Shaping an antibody against a Dyadobacter DUF3224 protein

Our starting design is an antibody Fv that sits across the strands of a DUF3224 domain-containing protein from Dyadobacter, with the heavy chain making most of the contact. Every structure and outcome here is computed, and none is confirmed by experiment.

Target: MNLTASAVFHITDGYEESFSKIENGQKLTTGKFFIFYEGELSGESVVMELKNYLNDKKATVYGLERFTGEVAGKNGSFVLEHSGSFENGVITSTRKVVAGSGTNELAGIRGEAVFKSGESKEFHLTLNYSFIE

Starting design: VH: QVQLVQSGAEVKKPGSSVKVSCKASGYSINALNLSWVRQAPGQGLEWIGGINNPRKRTNYNAKFQGRVTITVDKSTTTAYMELSSLRSEDTAVYFCARIYFLALGILEFVWGQGTTVTVSS VL: DIQMTQSPSSLSASVGDRVTITCKASQSVNNNSAWYQQKPGKAPKFLIYAASNRASGVPDRFSGSGSGTDFTLTISSLQPEDFATYFCQQRRSFPWTFGQGTKLEIK

Modelled complex:
Amino acid sequence: MNLTASAVFHITDGYEESFSKIENGQKLTTGKFFIFYEGELSGESVVMELKNYLNDKKATVYGLERFTGEVAGKNGSFVLEHSGSFENGVITSTRKVVAGSGTNELAGIRGEAVFKSGESKEFHLTLNYSFIE
Amino acid sequence: QVQLVQSGAEVKKPGSSVKVSCKASGYSINALNLSWVRQAPGQGLEWIGGINNPRKRTNYNAKFQGRVTITVDKSTTTAYMELSSLRSEDTAVYFCARIYFLALGILEFVWGQGTTVTVSS
Amino acid sequence: DIQMTQSPSSLSASVGDRVTITCKASQSVNNNSAWYQQKPGKAPKFLIYAASNRASGVPDRFSGSGSGTDFTLTISSLQPEDFATYFCQQRRSFPWTFGQGTKLEIK
Repeated sequence: MNLTASAVFHITDGYEESFSKIENGQKLTTGKFFIFYEGELSGESVVMELKNYLNDKKATVYGLERFTGEVAGKNGSFVLEHSGSFENGVITSTRKVVAGSGTNELAGIRGEAVFKSGESKEFHLTLNYSFIE
Repeated sequence: QVQLVQSGAEVKKPGSSVKVSCKASGYSINALNLSWVRQAPGQGLEWIGGINNPRKRTNYNAKFQGRVTITVDKSTTTAYMELSSLRSEDTAVYFCARIYFLALGILEFVWGQGTTVTVSS
Repeated sequence: DIQMTQSPSSLSASVGDRVTITCKASQSVNNNSAWYQQKPGKAPKFLIYAASNRASGVPDRFSGSGSGTDFTLTISSLQPEDFATYFCQQRRSFPWTFGQGTKLEIK
């Protein structure tokens, strides 16, 4: 049975640095960001990202995020694997729960979310999830 | 809309303290990441310190670390900067500024209107 | 502390001119630099972050470039509302530091 949990999230701190850059603006970066969730996901997370910029307007994005808090009142933690792109200021990201990463009341959690940054300054996320026995 | 509204102008004597408030509206206080910056008359901008409330982290410019305290009152959604042992050199406009991430790696600053603090005998 | 040195300290220009302001960091700040516009009696306005990205609502005539220690703000065609003081800032490490400012005046 698939459940849903919706939240607004905020990026509360972070930085991004290049670790390989060539002429014409192509670069690889690493970033670390801290996220605070309010809603049916309620808690904090940290994400490490890698970005491959083809130019200043286009990149692919990969990352691992550990969430700690509550999902619909259940306490625990789990890891999201990020895969996405950045194009002209718009982020599109698929975030999949890493199997086996759930702890405490979130043990056995599975699911995913799709995130697209929009024109709203609020970031909204809906996790579609279930539990294995 | 996010707004930062600061307390009114203050006139202080040397050796006293001032406490400037910065009320945040339209934003969750639990996610507040806020800096204080001052500008003496005719001068540039100087970062005093900041508080990252969700990270439970406060950082101060070492120039001020013995004299400045930055706090947040969650019940009133208000941040405070208190500067003690005031000197005439502390005469400045004091700004609060909220750091706001529009997306991963994308920043925006929202500034309060400023609070003039005059230190004179 | 990382020092940010702006050049020039003041500049006179006419509407329609192209203007360039530079900022040099005393050590590498990677791309962790920003630019602000400030008019007298007002709070600074955020223009550029991460060296080259325009903040929301900033007109296309403003552009930023650079990395490491050398950063540039360019205004491609000055408008009457662009006469102000401009500051660069680094956010690589605490304390965050600003350049001394560049006052842009109408000729």

Numbering is sequential along each chain. H: and L: mark the binder's heavy and light chains, and unprefixed residues are the target's. CDR-H1 and CDR-H2 lie along H10, T12 and D13. CDR-H3 reaches hydrophobic I11, F86 and I91 and the loop residue K121, while the light chain meets E17 and K21.

H:P54 rests on T12, H:F101 on I11 and D13, and H:A103 on I91. Does H:P54N + H:F101Y + H:A103T improve binding? No, predicted binding stays about the same, and the start remains the running best. The asparagine hydrogen-bonds to T12 and E44, the tyrosine to D13, and the threonine stays on I91. Perhaps the new bonds only repay the cost of displacing water.

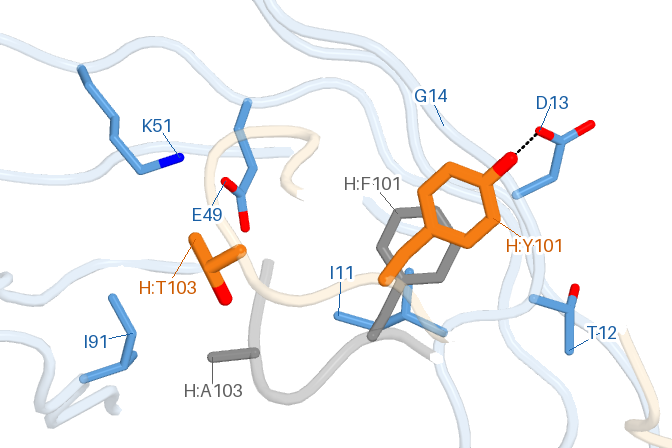
H:F101Y + H:A103T near I11, D13 and I91, with old side chains gray, new ones orange and target residues blue. These views use one predicted model apiece and draw its polar contacts as dashes; the description keeps to bonds found in a majority of the models.

H:N33 hydrogen-bonds to the T12 backbone, and H:A103 touches I91. Which binds more tightly, H:N33V + H:A103L or the running best? The mutant is predicted to, so we keep both edits. The valine lies against T12 and the leucine reaches I91, F115 and F123. Filling that hydrophobic patch may outweigh losing the hydrogen bond and H:R57's salt bridge to D13.

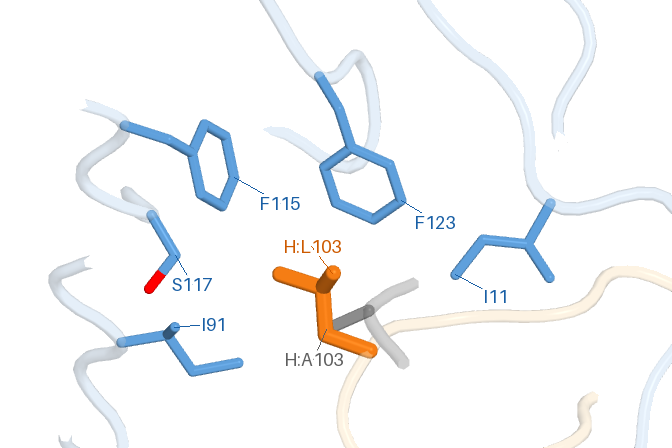
H:A103L beside I91, F115 and F123.

H:A31 meets H10, H:R55 pairs with D13 and leans on F34, and H:L103 occupies its patch. How does H:A31H + H:R55L + H:L103V change affinity? Predicted affinity falls sharply. No reliable pose emerges, so contacts cannot explain why, though the lost charge and shortened leucine are suspects.

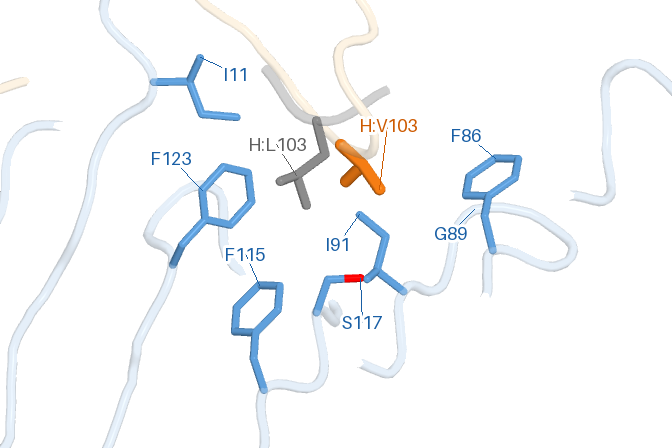
H:L103V with I91, F115 and F123.

H:N30 lies on F36, H:V33 on T12, and H:R55 pairs with D13. What happens with H:N30V + H:V33S + H:R55L? Modelled binding deteriorates greatly, again without a trustworthy pose. The recurrence of H:R55L suggests the salt bridge matters, but neither mutant isolates it.

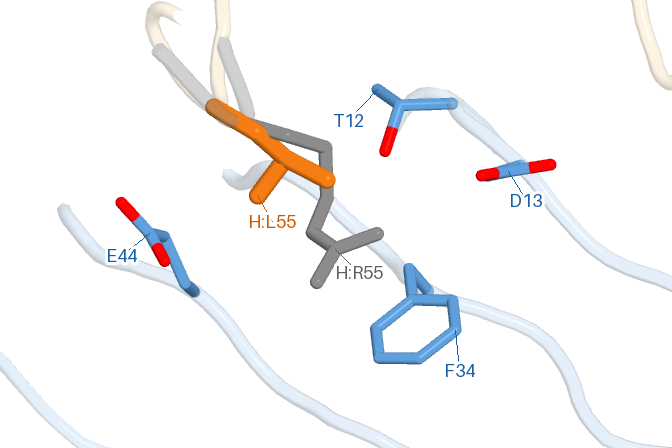
H:R55L laid onto the earlier design's pose, near D13 and F34.

H:S28 hydrogen-bonds to E38, H:F101 covers I11 through D13, and H:G105 grazes E16 and F33. Does H:S28R + H:F101V + H:G105K help? No, predicted binding is far worse. The binder's placement is uncertain, so we can only guess that the ring is missed or that lysine crowds the loop.

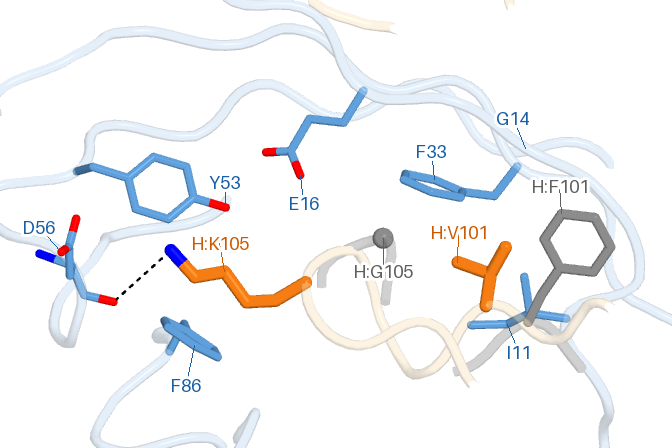
H:F101V + H:G105K with I11, E16 and F33.

H:P54 contacts T12 and F36, while L:N32 has no consistent partner. Which holds tighter, H:P54A + L:N32R or the running best? The prediction favors the mutant, which we carry forward. Alanine preserves the proline's contacts, and arginine settles against Y15. A positive charge plausibly suits the neighborhood of E16 and E17, although either edit could contribute.

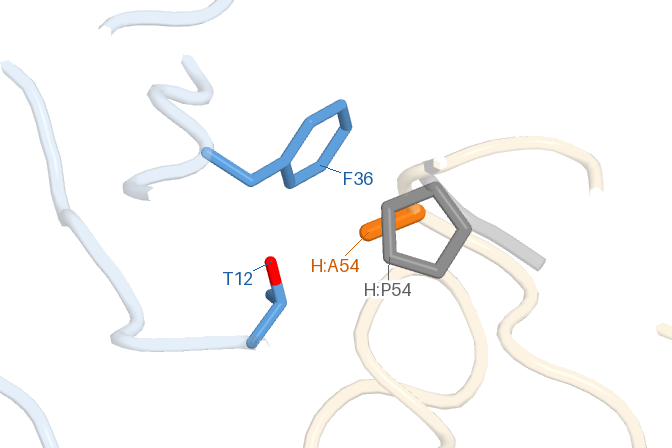
H:P54A beside T12 and F36.

H:S28 bonds to E38, H:R55 meets D13 and F34, and H:L104 now rests on F86 and I91. How does H:S28H + H:R55M + H:L104M affect affinity? It lowers the computed affinity. Histidine finds H10 and E122, and H:M104 adds K51 and Y53, but H:M55 retains only F34. The lost salt bridge may cost more than these additions return.

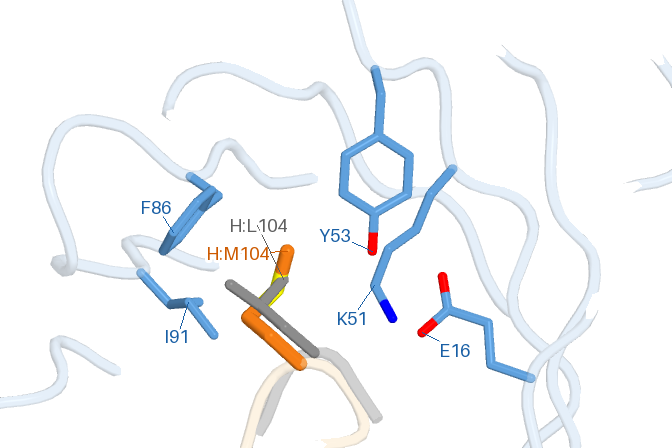
H:L104M among K51, Y53, F86 and I91.

H:F101 lies along I11 through D13, and H:L102 against K121. What does H:F101Y + H:L102G do? Predicted binding improves, making this the running best. Tyrosine extends to G14, glycine makes only glancing contacts, and neighboring H:L103 gains G118 and a backbone hydrogen bond to E119. Glycine may let CDR-H3 settle closer to the target's loop, though its share is not isolated.

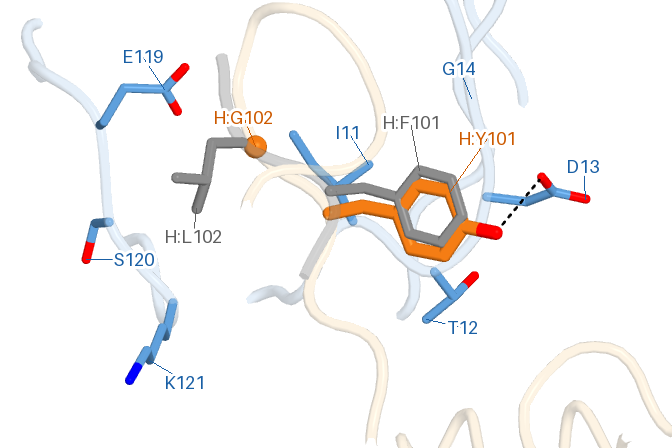
H:F101Y + H:L102G with I11 through G14 and E119 through K121.

H:S28 bonds to E38, and H:Y100 leans on K121. Is H:S28N + H:Y100I an improvement? No, it is expected to bind worse. Both new residues keep those partners, yet H:L103 loses G118 and E119. Possibly the aromatic ring helps position CDR-H3.

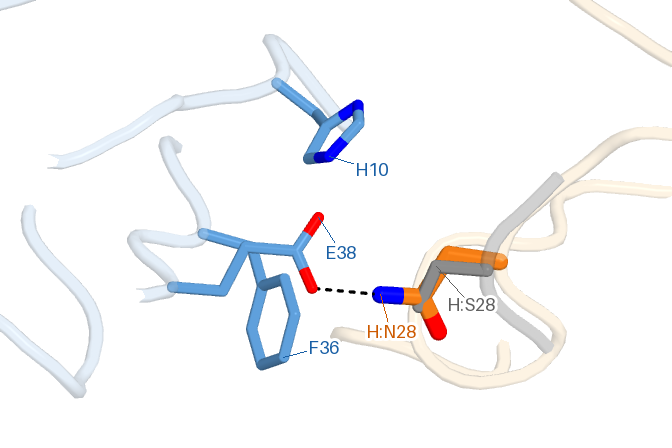
H:S28N near H10, F36 and E38.

H:I106 only brushes G14, as L:N31 does E16 and E17. Which binds better, H:I106Q + L:N31S or the running best? The running best, by a wide predicted margin. Serine meets E17, glutamine finds no lasting partner, and the binder shifts, with H:L103 trading G118 and E119 for F9 and F115. The edited residues' own contacts do not explain so large a loss.

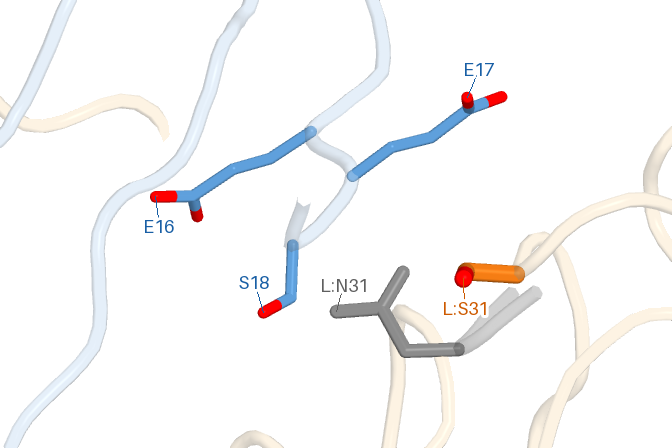
L:N31S beside E16, E17 and S18.

H:G102 skims I11, F33, E119 and S120, and L:N30 rests on E17. How does affinity respond to H:G102V + L:N30L? It drops steeply in the model. Valine just reaches F123, leucine hardly meets E17, and the backbone bond to E119 disappears. A branched residue may prevent the close approach that glycine allows, and leucine is a poor partner for glutamate.

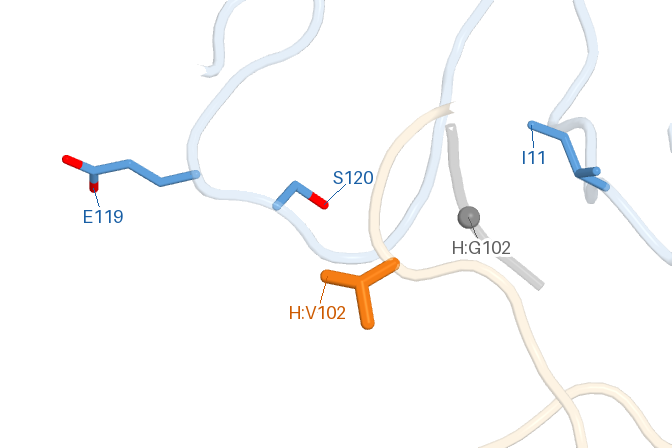
H:G102V near I11, E119 and S120.

H:L103 contacts I91, G118, E119 and F123, while framework residue L:Y49 grazes E119. What follows from H:L103R + L:Y49D? Predicted binding weakens greatly. The binder moves, arginine makes only faint contacts, and aspartate has no stable partner. A charge probably fits badly in the leucine's hydrophobic site.

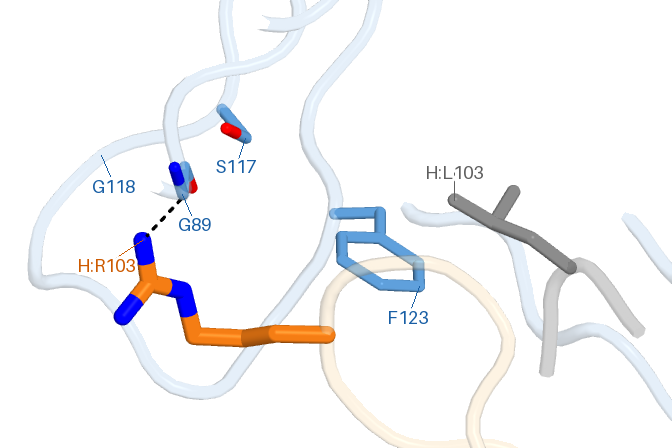
H:L103R near G89, S117, G118 and F123, with the old binder laid onto the new pose.

H:S28 bonds to E38, and H:I106 brushes G14. Does H:S28N + H:I106R strengthen binding? No, computed binding is about level, and the running best stands. Asparagine bonds to H10 and E38, arginine engages nothing steadily, and gains and losses elsewhere seem to cancel. Tolerance of H:S28N here points toward H:Y100I as the earlier liability.

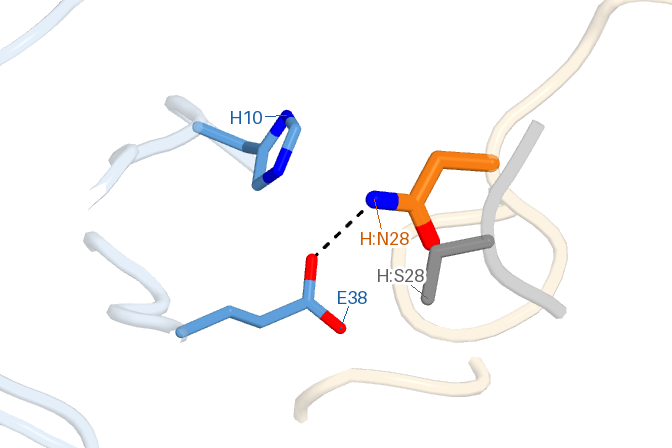
H:S28N with H10 and E38.

H:A31 touches H10, while H:K56 and H:T58 make no regular contact. Which is tighter, H:A31V + H:K56R + H:T58L or the running best? The mutant is predicted to be, and we adopt it. Valine spreads over H10, T12 and F36, arginine grazes E44, and leucine stays clear. Valine's broader packing is the likeliest cause, though untested alone, and the gain comes despite H:S28 losing its bond to E38.

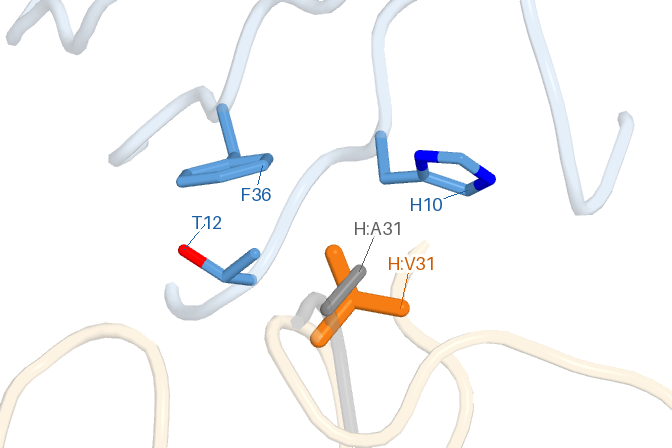
H:A31V beside H10, T12 and F36.

H:L107 lies against E119, and L:R32 now pairs with E17 besides touching Y15. How does H:L107N + L:R32W alter affinity? Expected affinity falls a long way. Tryptophan keeps Y15 and bonds to the E16 backbone but cannot form the salt bridge. Asparagine lets go of E119, and H:L103 loses its bond there, so both edits may do harm.

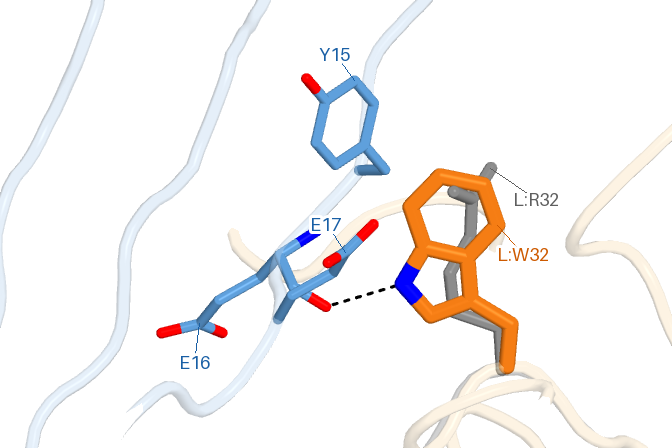
L:R32W with Y15, E16 and E17.

H:N52 bonds to the T12 backbone, H:L103 spans the hydrophobic patch and E119, and H:G105 skims G14, Y15 and F33. What happens with H:N52Q + H:L103R + H:G105D? Modelled binding is much poorer. Glutamine switches to D13, arginine keeps only I91, and aspartate sits near E16. Lost packing and repulsion between the acids are both plausible causes.

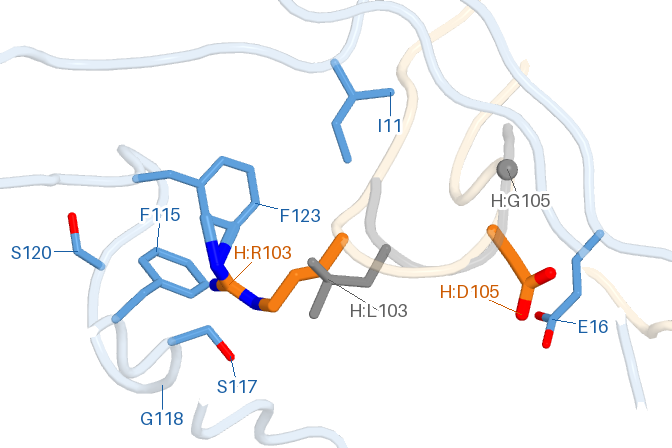
H:L103R + H:G105D near E16, F115, G118 and F123.

H:Y100 rests on K121, and L:R92 forms a salt bridge with E17. Does H:Y100R + L:R92N bind better? No, it is predicted to bind far worse. The new arginine scarcely meets K121, asparagine loses E17, and the backbone bond to E119 goes. Putting like charges together while removing an opposite pair probably accounts for it.

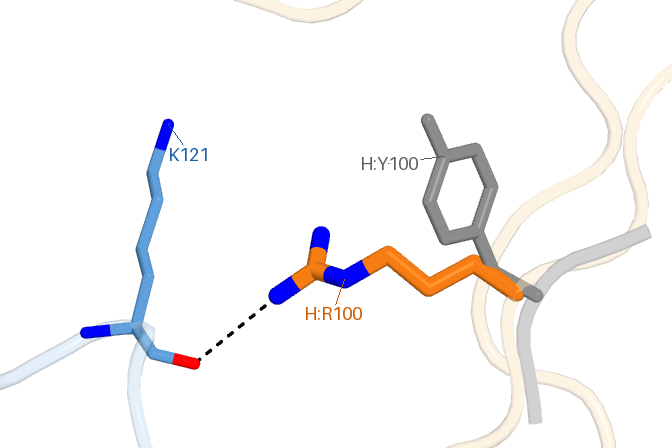
H:Y100R beside K121.

The overall best carries H:A31V + H:N33V + H:P54A + H:K56R + H:T58L + H:F101Y + H:L102G + H:A103L + L:N32R. Its interface is confidently modelled, and its predicted binding is far better than the start's.

Final design: VH: QVQLVQSGAEVKKPGSSVKVSCKASGYSINVLVLSWVRQAPGQGLEWIGGINNARRRLNYNAKFQGRVTITVDKSTTTAYMELSSLRSEDTAVYFCARIYYGLLGILEFVWGQGTTVTVSS VL: DIQMTQSPSSLSASVGDRVTITCKASQSVNNRSAWYQQKPGKAPKFLIYAASNRASGVPDRFSGSGSGTDFTLTISSLQPEDFATYFCQQRRSFPWTFGQGTKLEIK

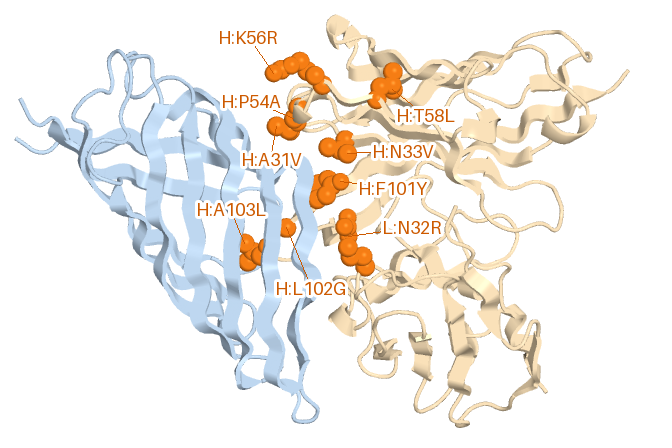
The whole final complex, with the target pale blue, the binder pale orange and side chains that differ from the start as orange spheres.

So what does this target want? Bearing in mind that the edits come in groups, the predictions favor a closely fitting CDR-H3. That means aromatic H:Y100 against K121 and H:Y101 along I11 through G14, tiny H:G102, and H:L103 reaching I91 and F123 while its backbone bonds to E119. Hydrophobic H:L104 and H:L107 add contact with F86 and E119.

Around that core, they favor compact H:V31 and H:A54 over T12, with H:N52 bonding to its backbone, and arginines facing the acids: H:R55 for D13, and L:R32 and L:R92 for E17. H:E108 pairs with K121, though no edit tests it. The predictions disfavor mutants that remove those arginines, put charge at H:103 or H:105, or take the ring from H:100, and extra hydrogen bonds alone are no promise of a gain.